# Reading a minibinder's interface with Abl-interactor 2a

The starting design is a 63-residue minibinder, two helices joined by an acidic loop, lying along a helical stretch of Abl-interactor 2a. All structures and binding outcomes here come from computation; none has been measured.

Target sequence: MAELQMLLEEEIPAGRRALLDSYHNLDRVAEYCENNYIQAADKQRALEETKAYTTQSLASVAYLINTLANNVLQMLDIQASQLRLECYFCKLA

Starting design: MSKEEFIEAVIKAAARYIVSRLKRRIKSDGDDDDDDDEEELLEKLEKDIVDDAIKIYEEKEKQ

Backbone model:
Amino acid sequence: MAELQMLLEEEIPAGRRALLDSYHNLDRVAEYCENNYIQAADKQRALEETKAYTTQSLASVAYLINTLANNVLQMLDIQASQLRLECYFCKLA
Amino acid sequence: MSKEEFIEAVIKAAARYIVSRLKRRIKSDGDDDDDDDEEELLEKLEKDIVDDAIKIYEEKEKQ
């Protein structure tokens, strides 16, 4: 019960916000990398910088997705267990 | 689809999006020769981004 409340009220909403923020951050990263490449005297170095920035950002997105998915799966497991228990008590009554 | 398959698909799609934006910007901004070497570099960049992002994610996940 406390676990389900924490998931519903805090952890899942926080994960959703973080993922939404990371989506907006990806557009900023893309724009920076485009401008950086166009303006660079050393195009190869600009591509290495694009690789570094993009890689870090995508790894962070993957982590956020994994965290949110785990929390949603946990929520569903708790709710499934609660439904089985409620169904069982209905039969006893 | 497994969670891991979904995460990999998102990484691939995002990497493709970013590299595709870069390709379009390069073509529109002036150096318009369809240089096959530049296309190969950008395709390698996309693959490297995907591979490296998955590697970093997997290392972070295990800690």
């Amino acid at each position: 019960m406390a676990e389900l409340q924490m998931l519903l009220e805090e952890e899942i909403p926080a994960g959703r916000r973080a993922l939404l923020d990371s989506y907006h951050n990806l557009d900023r990263v893309a724009e920076y990398c485009e401008n950086n490449y166009i303006q660079a005297a050393d195009k190869q170095r600009a591509l290495e910088e694009t690789k570094a920035y993009t890689t870090q950002s995508l790894a962070s997105v993957a982590y956020l997705i994994n965290t949110l998915a785990n929390n949603v799966l946990q929520m569903l497991d708790i709710q499934a267990s609660q439904l089985r228990l409620e169904c069982y008590f209905c039969k006893l009554a | 689809m497994s969670k891991e398959e979904f995460i990999e698909a998102v990484i691939k799609a995002a990497a493709r999006y970013i590299v595709s934006r870069l390709k379009r910007r390069i073509k529109s901004d002036g150096d318009d020769d369809d240089d096959d070497d530049e296309e190969e570099l950008l395709e390698k960049l996309e693959k490297d981004i995907v591979d490296d992002a998955i590697k970093i994610y997997e290392e972070k996940e295990k800690q």

The binder's first helix runs from Lys3, beside target Asn66 and Asn70, through a hydrophobic stretch to Arg21 and Arg25, which pair with target Glu34. Its second helix returns past target Lys51, Thr55 and Ala59, bringing the binder's Tyr57 up to target Asn66. Each candidate makes two substitutions in the running best, initially this design, and is compared with it.

## 1. Positions 7 and 18

The substitutions are Ile7 to Met and Ile18 to Leu. Ile7 rests against target Ala62, Ile65 and Asn66, and Ile18 against target Ala30 and Thr54.

The modelled interaction gets much weaker. Met7 loses target Asn66, Leu18 trades target Ala30 for Leu26 and Leu58, and the binder's Lys3 and Phe6 lose packing. Both new side chains are hydrophobic, so shape probably matters at one or both sites.

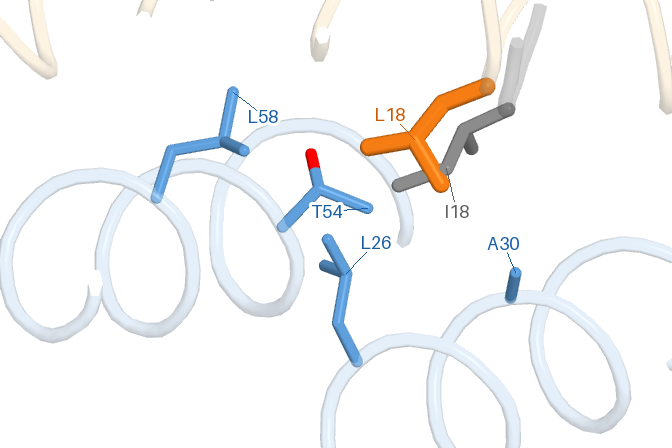
Ile18 to Leu beside target Leu26, Ala30, Thr54 and Leu58, with the old side chain gray, the new one orange and target residues blue. Throughout, dashed lines are the polar contacts of just the one model drawn; the text counts only contacts that most of the models share.

## 2. Positions 11 and 22

Ile11 to Trp alters a contact with target Ala62, while Leu22 to Arg replaces a side chain lying against target Glu34 and Tyr37.

Predicted binding falls sharply, and the binder has no reliable placement. Tryptophan may be too bulky, or arginine may bury a charge; the pair cannot separate these explanations.

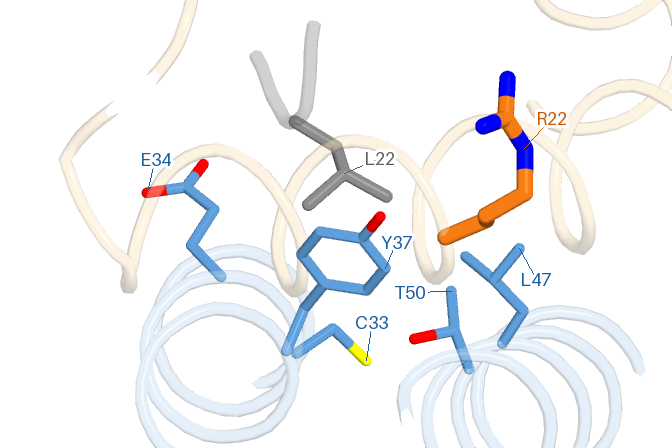
Leu22 to Arg, overlaid on the earlier design's pose, near target Glu34, Tyr37 and Leu47.

## 3. Positions 11 and 53

Ile11 to Val shortens the side chain facing target Ala62. Ala53 to Lys lengthens one tucked against target Thr55 and Leu58.

The modelled interaction is far weaker, with no convincing arrangement of the complex. Lysine plausibly overfills an alanine-sized space, though valine's missing methyl could also contribute.

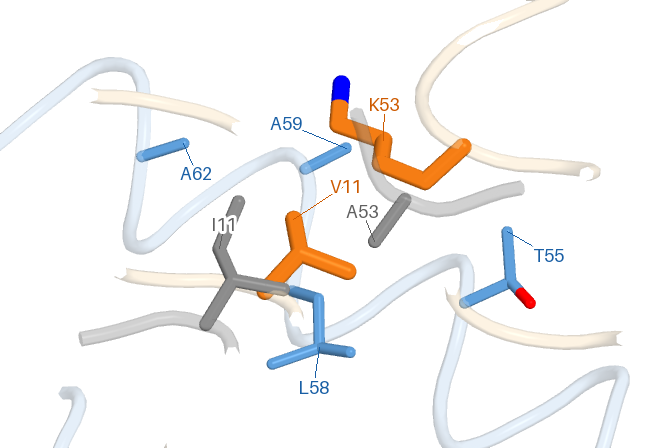
Ala53 to Lys and Ile11 to Val, with target Thr55, Leu58, Ala59 and Ala62.

## 4. Positions 15 and 38

This candidate combines Ala15 to Asp with Glu38 to Leu. Ala15 only grazes target Leu58, and Glu38 hydrogen-bonds to target Tyr37.

A large loss in predicted binding follows, leaving the docking uncertain. Leucine cannot make that hydrogen bond, and aspartate both favors helices less than alanine and brings charge near a hydrophobic residue. Either could be costly.

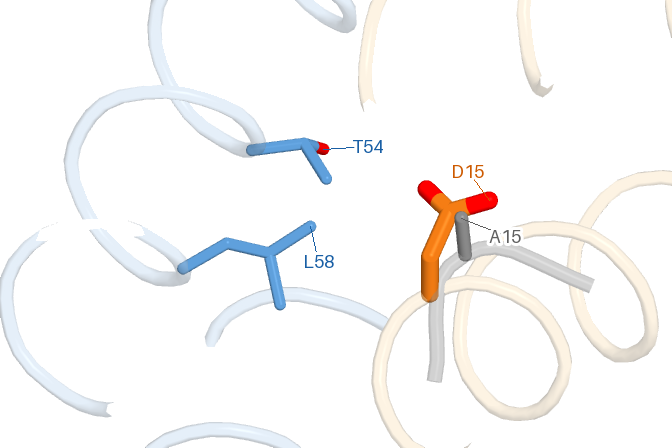
Ala15 to Asp near target Thr54 and Leu58.

## 5. Positions 15 and 61

Ala15 to Lys changes the same residue at the edge of target Leu58. Glu61 to Lys replaces a hydrogen-bond partner of target Asn66.

The modelled interaction weakens. Lys15 reaches target Leu58, but Lys61 only brushes target Asn66. The binder's Ala14 loses its contact with target Leu58, and its Arg25 no longer bonds to target Asn35. Despite some new packing elsewhere, the first helix may be less well seated.

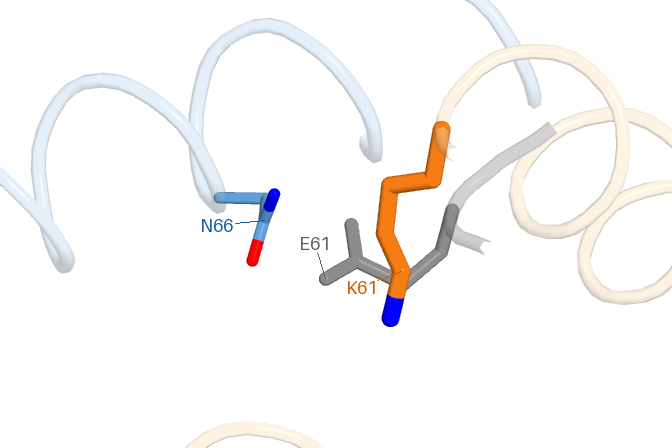
Glu61 to Lys beside target Asn66.

## 6. Positions 22 and 52

Leu22 to Ala trims the side chain against target Glu34 and Tyr37, and Asp52 to His puts a ring where aspartate meets target Thr55.

The complex is predicted to be much weaker and has no dependable geometry. Both candidates that replace Leu22 fare badly, suggesting that its hydrophobic bulk matters, although each carries a second substitution.

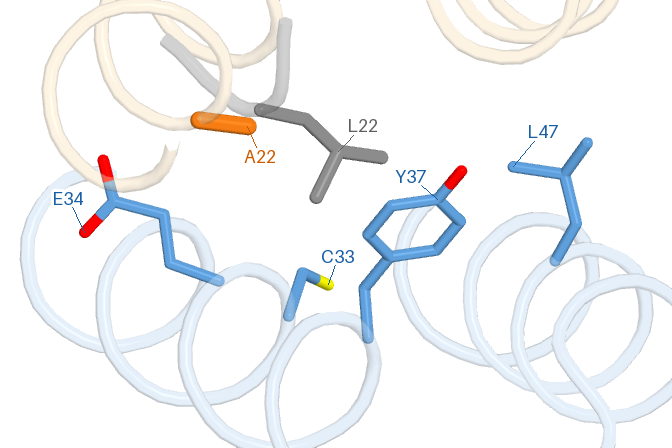
Leu22 to Ala, with target Cys33, Glu34, Tyr37 and Leu47.

## 7. Positions 17 and 26

Here the substitutions are Tyr17 to Arg and Ile26 to Val. Tyr17 hydrogen-bonds to target Asp27, and Ile26 leans on target Tyr37.

The modelled interaction is about the same, and the running best stays. Val26 still reaches target Tyr37, while Arg17 finds no lasting partner despite the nearby acid. The tyrosine's hydrogen bond seems dispensable in this combination.

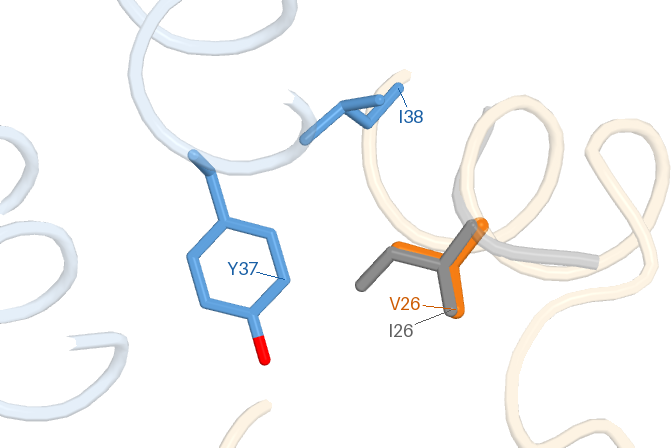
Ile26 to Val next to target Tyr37 and Ile38.

## 8. Positions 29 and 57

Asp29 to Asn neutralizes a residue touching target Ile38. Tyr57 to Glu replaces a ring that spans target Ala62, Tyr63 and Asn66 and hydrogen-bonds to the last.

Predicted binding is weaker. Asn29 keeps its contact, but Glu57 retains only target Ala62. Losing the ring's broad surface and its hydrogen bond is the likelier cause.

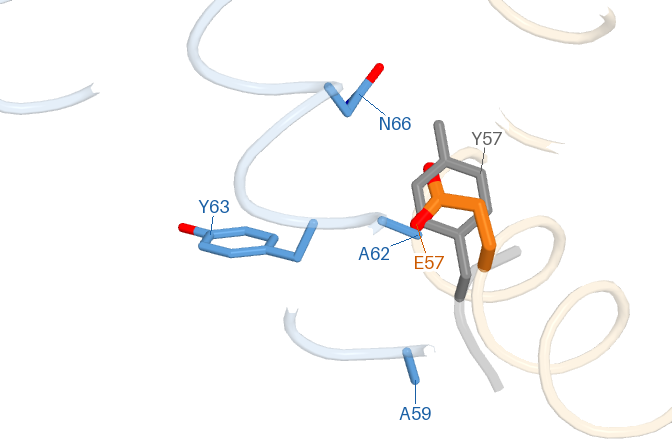
Tyr57 to Glu, with target Ala62, Tyr63 and Asn66.

## 9. Positions 45 and 60

Leu45 to Asp comes with Lys60 to Met. Leu45 lies along target Lys51, whereas Lys60 has no persistent contact with the target.

The modelled interaction weakens greatly, and no clear binding mode emerges. An acid beside a lysine might sound attractive, but leucine probably covers the hydrocarbon part of that side chain, which a short carboxylate would do poorly.

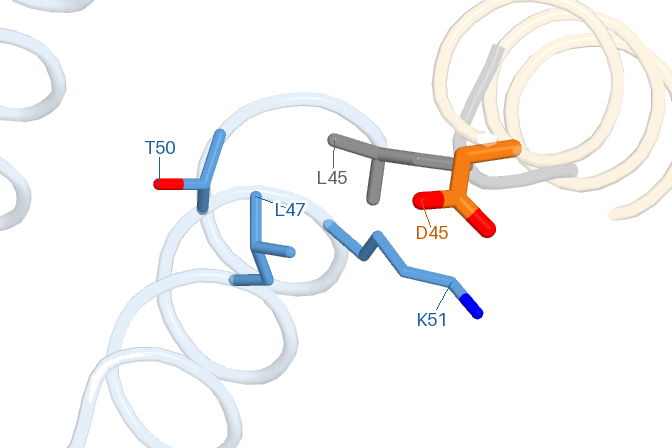
Leu45 to Asp near target Leu47, Thr50 and Lys51.

## 10. Positions 21 and 25

The substitutions are Arg21 to Met and Arg25 to Glu. Arg21 forms salt bridges with target Asp27 and Glu34 and touches target Ala30. Arg25 pairs with target Glu34, hydrogen-bonds to target Asn35 and rests on target Ile38.

Computed binding drops steeply, with the binder's position unresolved. Removing both positive charges and adding a negative one probably turns attraction to this acidic patch into repulsion.

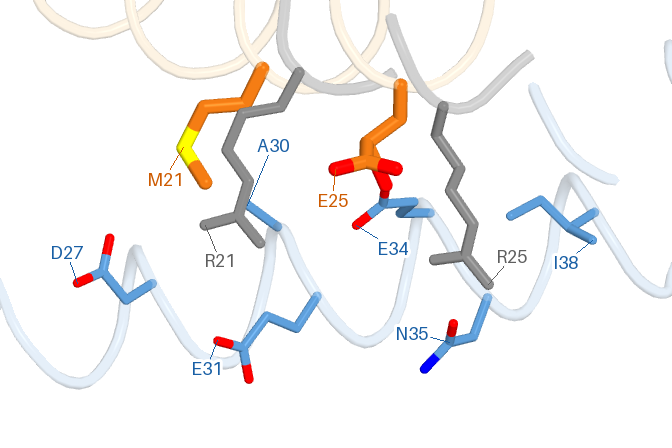
Arg21 to Met and Arg25 to Glu facing target Asp27, Glu31, Glu34 and Asn35.

## 11. Positions 52 and 60

Asp52 to Asn swaps acid for amide against target Thr55. Lys60 to Leu changes a residue with no steady partner on the target.

The modelled interaction gets stronger, and this becomes the running best. Asn52 keeps target Thr55, and Leu60 stays clear of the target. A few contacts actually disappear, including the hydrogen bond from binder Glu61 to target Asn66, so the contacts do not explain the gain.

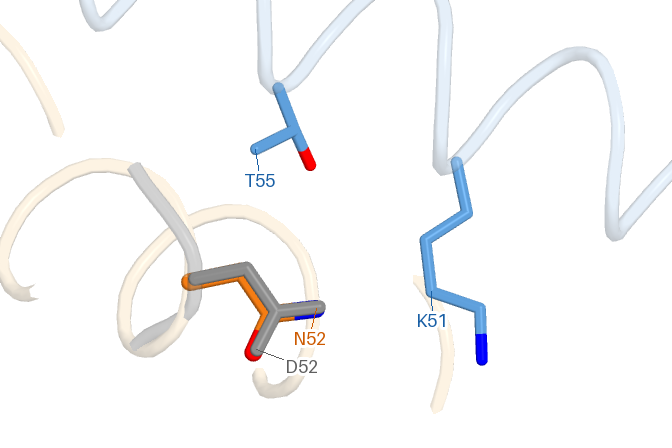
Asp52 to Asn beside target Lys51 and Thr55.

## 12. Positions 31 and 49

Asp31 to Gly falls in the loop, without a regular target contact. Ile49 to Val shortens a side chain against target Lys51 and Thr54.

Predicted binding is essentially unchanged, so neither substitution is carried forward. Val49 keeps both partners and adds target Leu58, while Gly31 remains unengaged. A smaller branched side chain appears adequate at binder position 49.

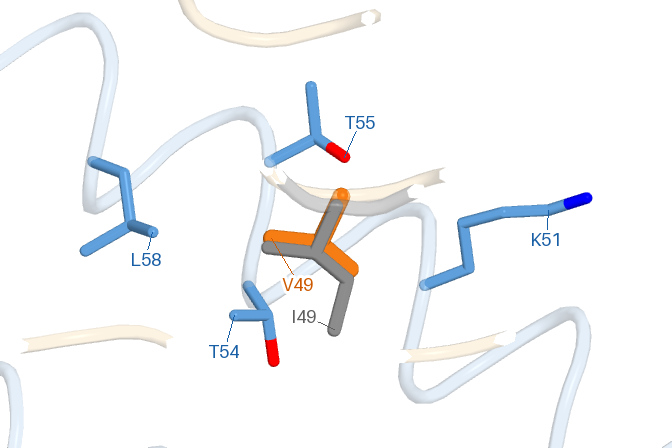
Ile49 to Val, with target Lys51, Thr54, Thr55 and Leu58.

## 13. Positions 3 and 17

This candidate pairs Lys3 to His with Tyr17 to Lys. Lys3 hydrogen-bonds to target Asn66 and Asn70 and lies against target Ala69; Tyr17 bonds to target Asp27.

The modelled interaction is much weaker, and the complex cannot be placed with confidence. Since candidate 7 tolerates a basic residue at position 17, suspicion falls more on His3, which lacks lysine's reach.

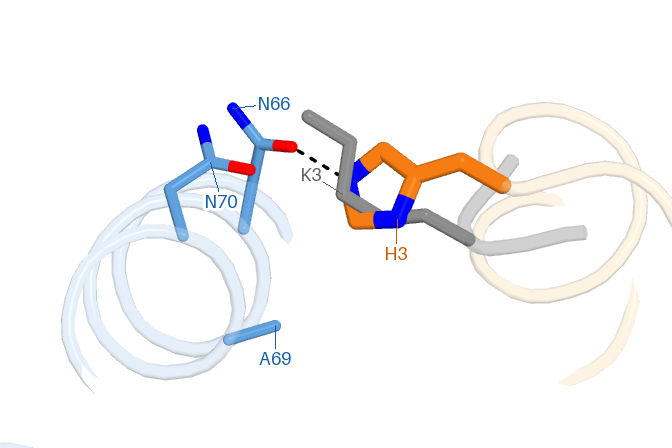
Lys3 to His near target Asn66, Ala69 and Asn70.

## 14. Positions 45 and 52

Leu45 to Ala shrinks the side chain on target Lys51, and Asn52 to Asp restores the original residue against target Thr55.

The result is a weaker modelled interaction. Ala45 touches target Leu47 and Lys51, and Asp52 keeps its partner. Alanine probably buries less surface than leucine, but the reversion may share the cost.

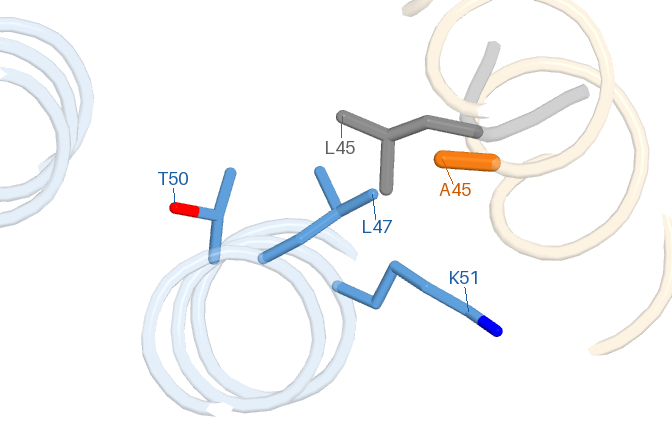
Leu45 to Ala, with target Leu47, Thr50 and Lys51.

## 15. Positions 7 and 38

Ile7 to Leu moves the branch in a side chain contacting target Ala62, Ile65 and Asn66. Glu38 to Tyr replaces the hydrogen-bond partner of target Tyr37.

Predicted binding weakens. Tyr38 lies against target Tyr37 without the hydrogen bond, and Leu7, like Met7 earlier, misses target Asn66. That repeated loss suggests isoleucine's shape suits the site, though position 38 may contribute too.

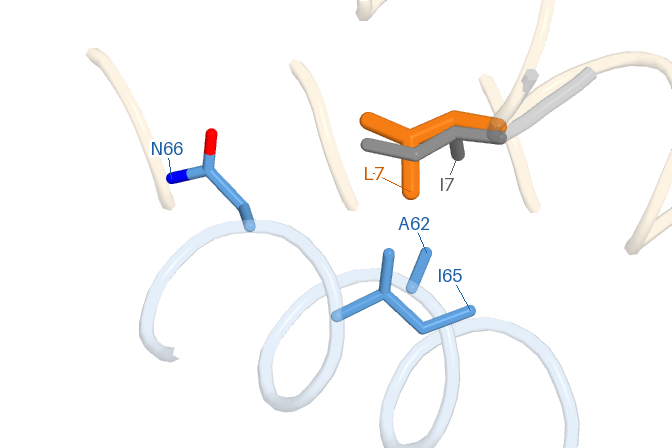
Ile7 to Leu beside target Ala62, Ile65 and Asn66.

## 16. Positions 7 and 11

Ile7 to Lys and Ile11 to Val change neighbors on one helical face. Both isoleucines meet target Ala62, and Ile7 also meets target Ile65 and Asn66.

The modelled interaction becomes far weaker, with no trustworthy pose. Adding charge while trimming the adjacent side chain likely disrupts this largely nonpolar patch.

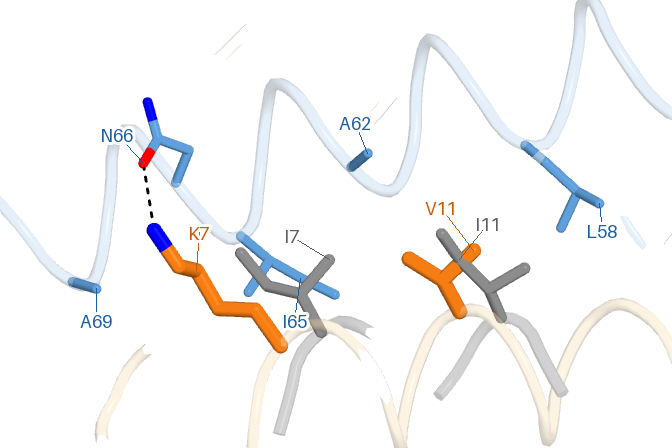
Ile7 to Lys and Ile11 to Val, with target Leu58, Ala62, Ile65 and Asn66.

## 17. Positions 7 and 31

Ile7 to Lys, at target Ala62, Ile65 and Asn66, now accompanies Asp31 to Leu, at a loop position with no stable target contact.

Again predicted binding suffers heavily and the docking is unsettled. With Ile11 intact and position 31 previously accepting glycine, burial of Lys7 is the most economical explanation.

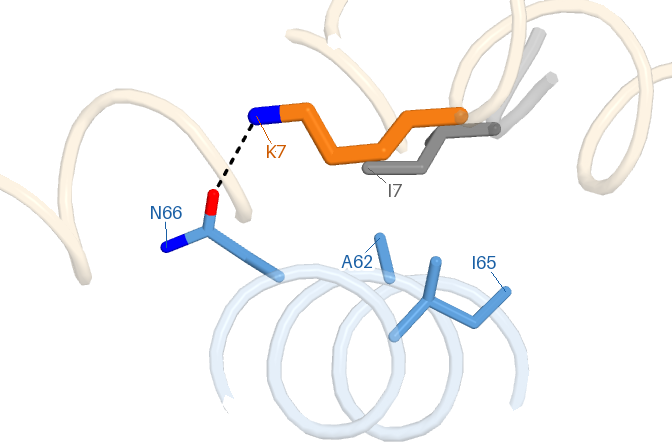
Ile7 to Lys facing target Ala62, Ile65 and Asn66.

## 18. Positions 14 and 61

Ala14 to Gly removes a methyl that rests on target Leu58. Glu61 to Lys changes a residue that now only skims target Asn66.

The modelled interaction strengthens, making this the running best. Gly14 scarcely meets target Leu58, while Lys61 settles against target Asn66. The binder's Ile18 gains target Leu26, and its Tyr57 and Leu60 gain target Tyr63. Losing the methyl may let the helices settle closer. Lys61 also appears in the weaker candidate 5, so neither substitution can take sole credit.

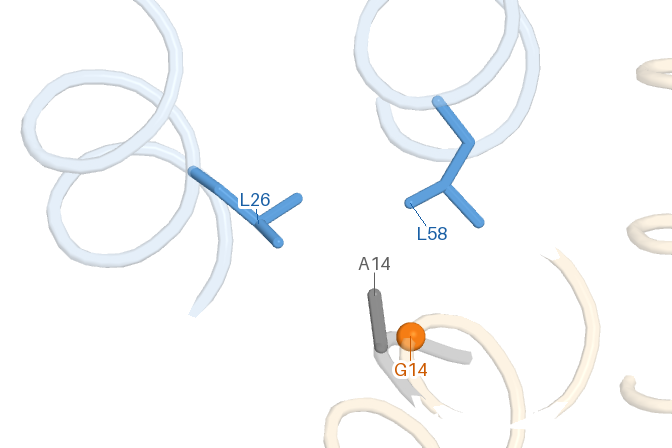
Ala14 to Gly near target Leu26 and Leu58.

## The final design and what the target wants

Candidate 18 is the best overall, carrying Ala14 to Gly, Asp52 to Asn, Lys60 to Leu and Glu61 to Lys. Its interface is confidently modelled, and its predicted binding is far stronger than the start's.

Final design: MSKEEFIEAVIKAGARYIVSRLKRRIKSDGDDDDDDDEEELLEKLEKDIVDNAIKIYEELKKQ

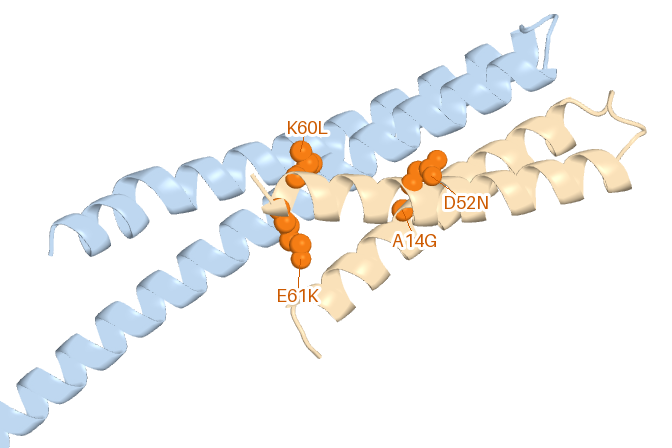
The whole final complex, with the target pale blue, the binder pale orange and side chains that differ from the start as orange spheres.

The predictions favor a well-fitted hydrophobic stripe on the binder: isoleucines at 7 and 11 against target Ala62, Ile18 by target Ala30 and Thr54, Leu22 against target Tyr37, and Leu45 along target Lys51. Small residues seem to suit binder positions 14, 15 and 53, near target Leu58.

Around that stripe, they favor binder Arg21 and Arg25 facing target Glu34, Lys3 and Tyr57 bonding to target Asn66, and Glu38 bonding to target Tyr37. Asn52, Leu60 and Lys61 belong to the favored combination, while binder positions 26 and 49 appear to accept valine.

Because substitutions come in pairs, these preferences remain inferences. The predictions argue against putting charge into the hydrophobic stripe, crowding its tight spaces, or presenting an acid in place of the arginines at the target's acidic patch.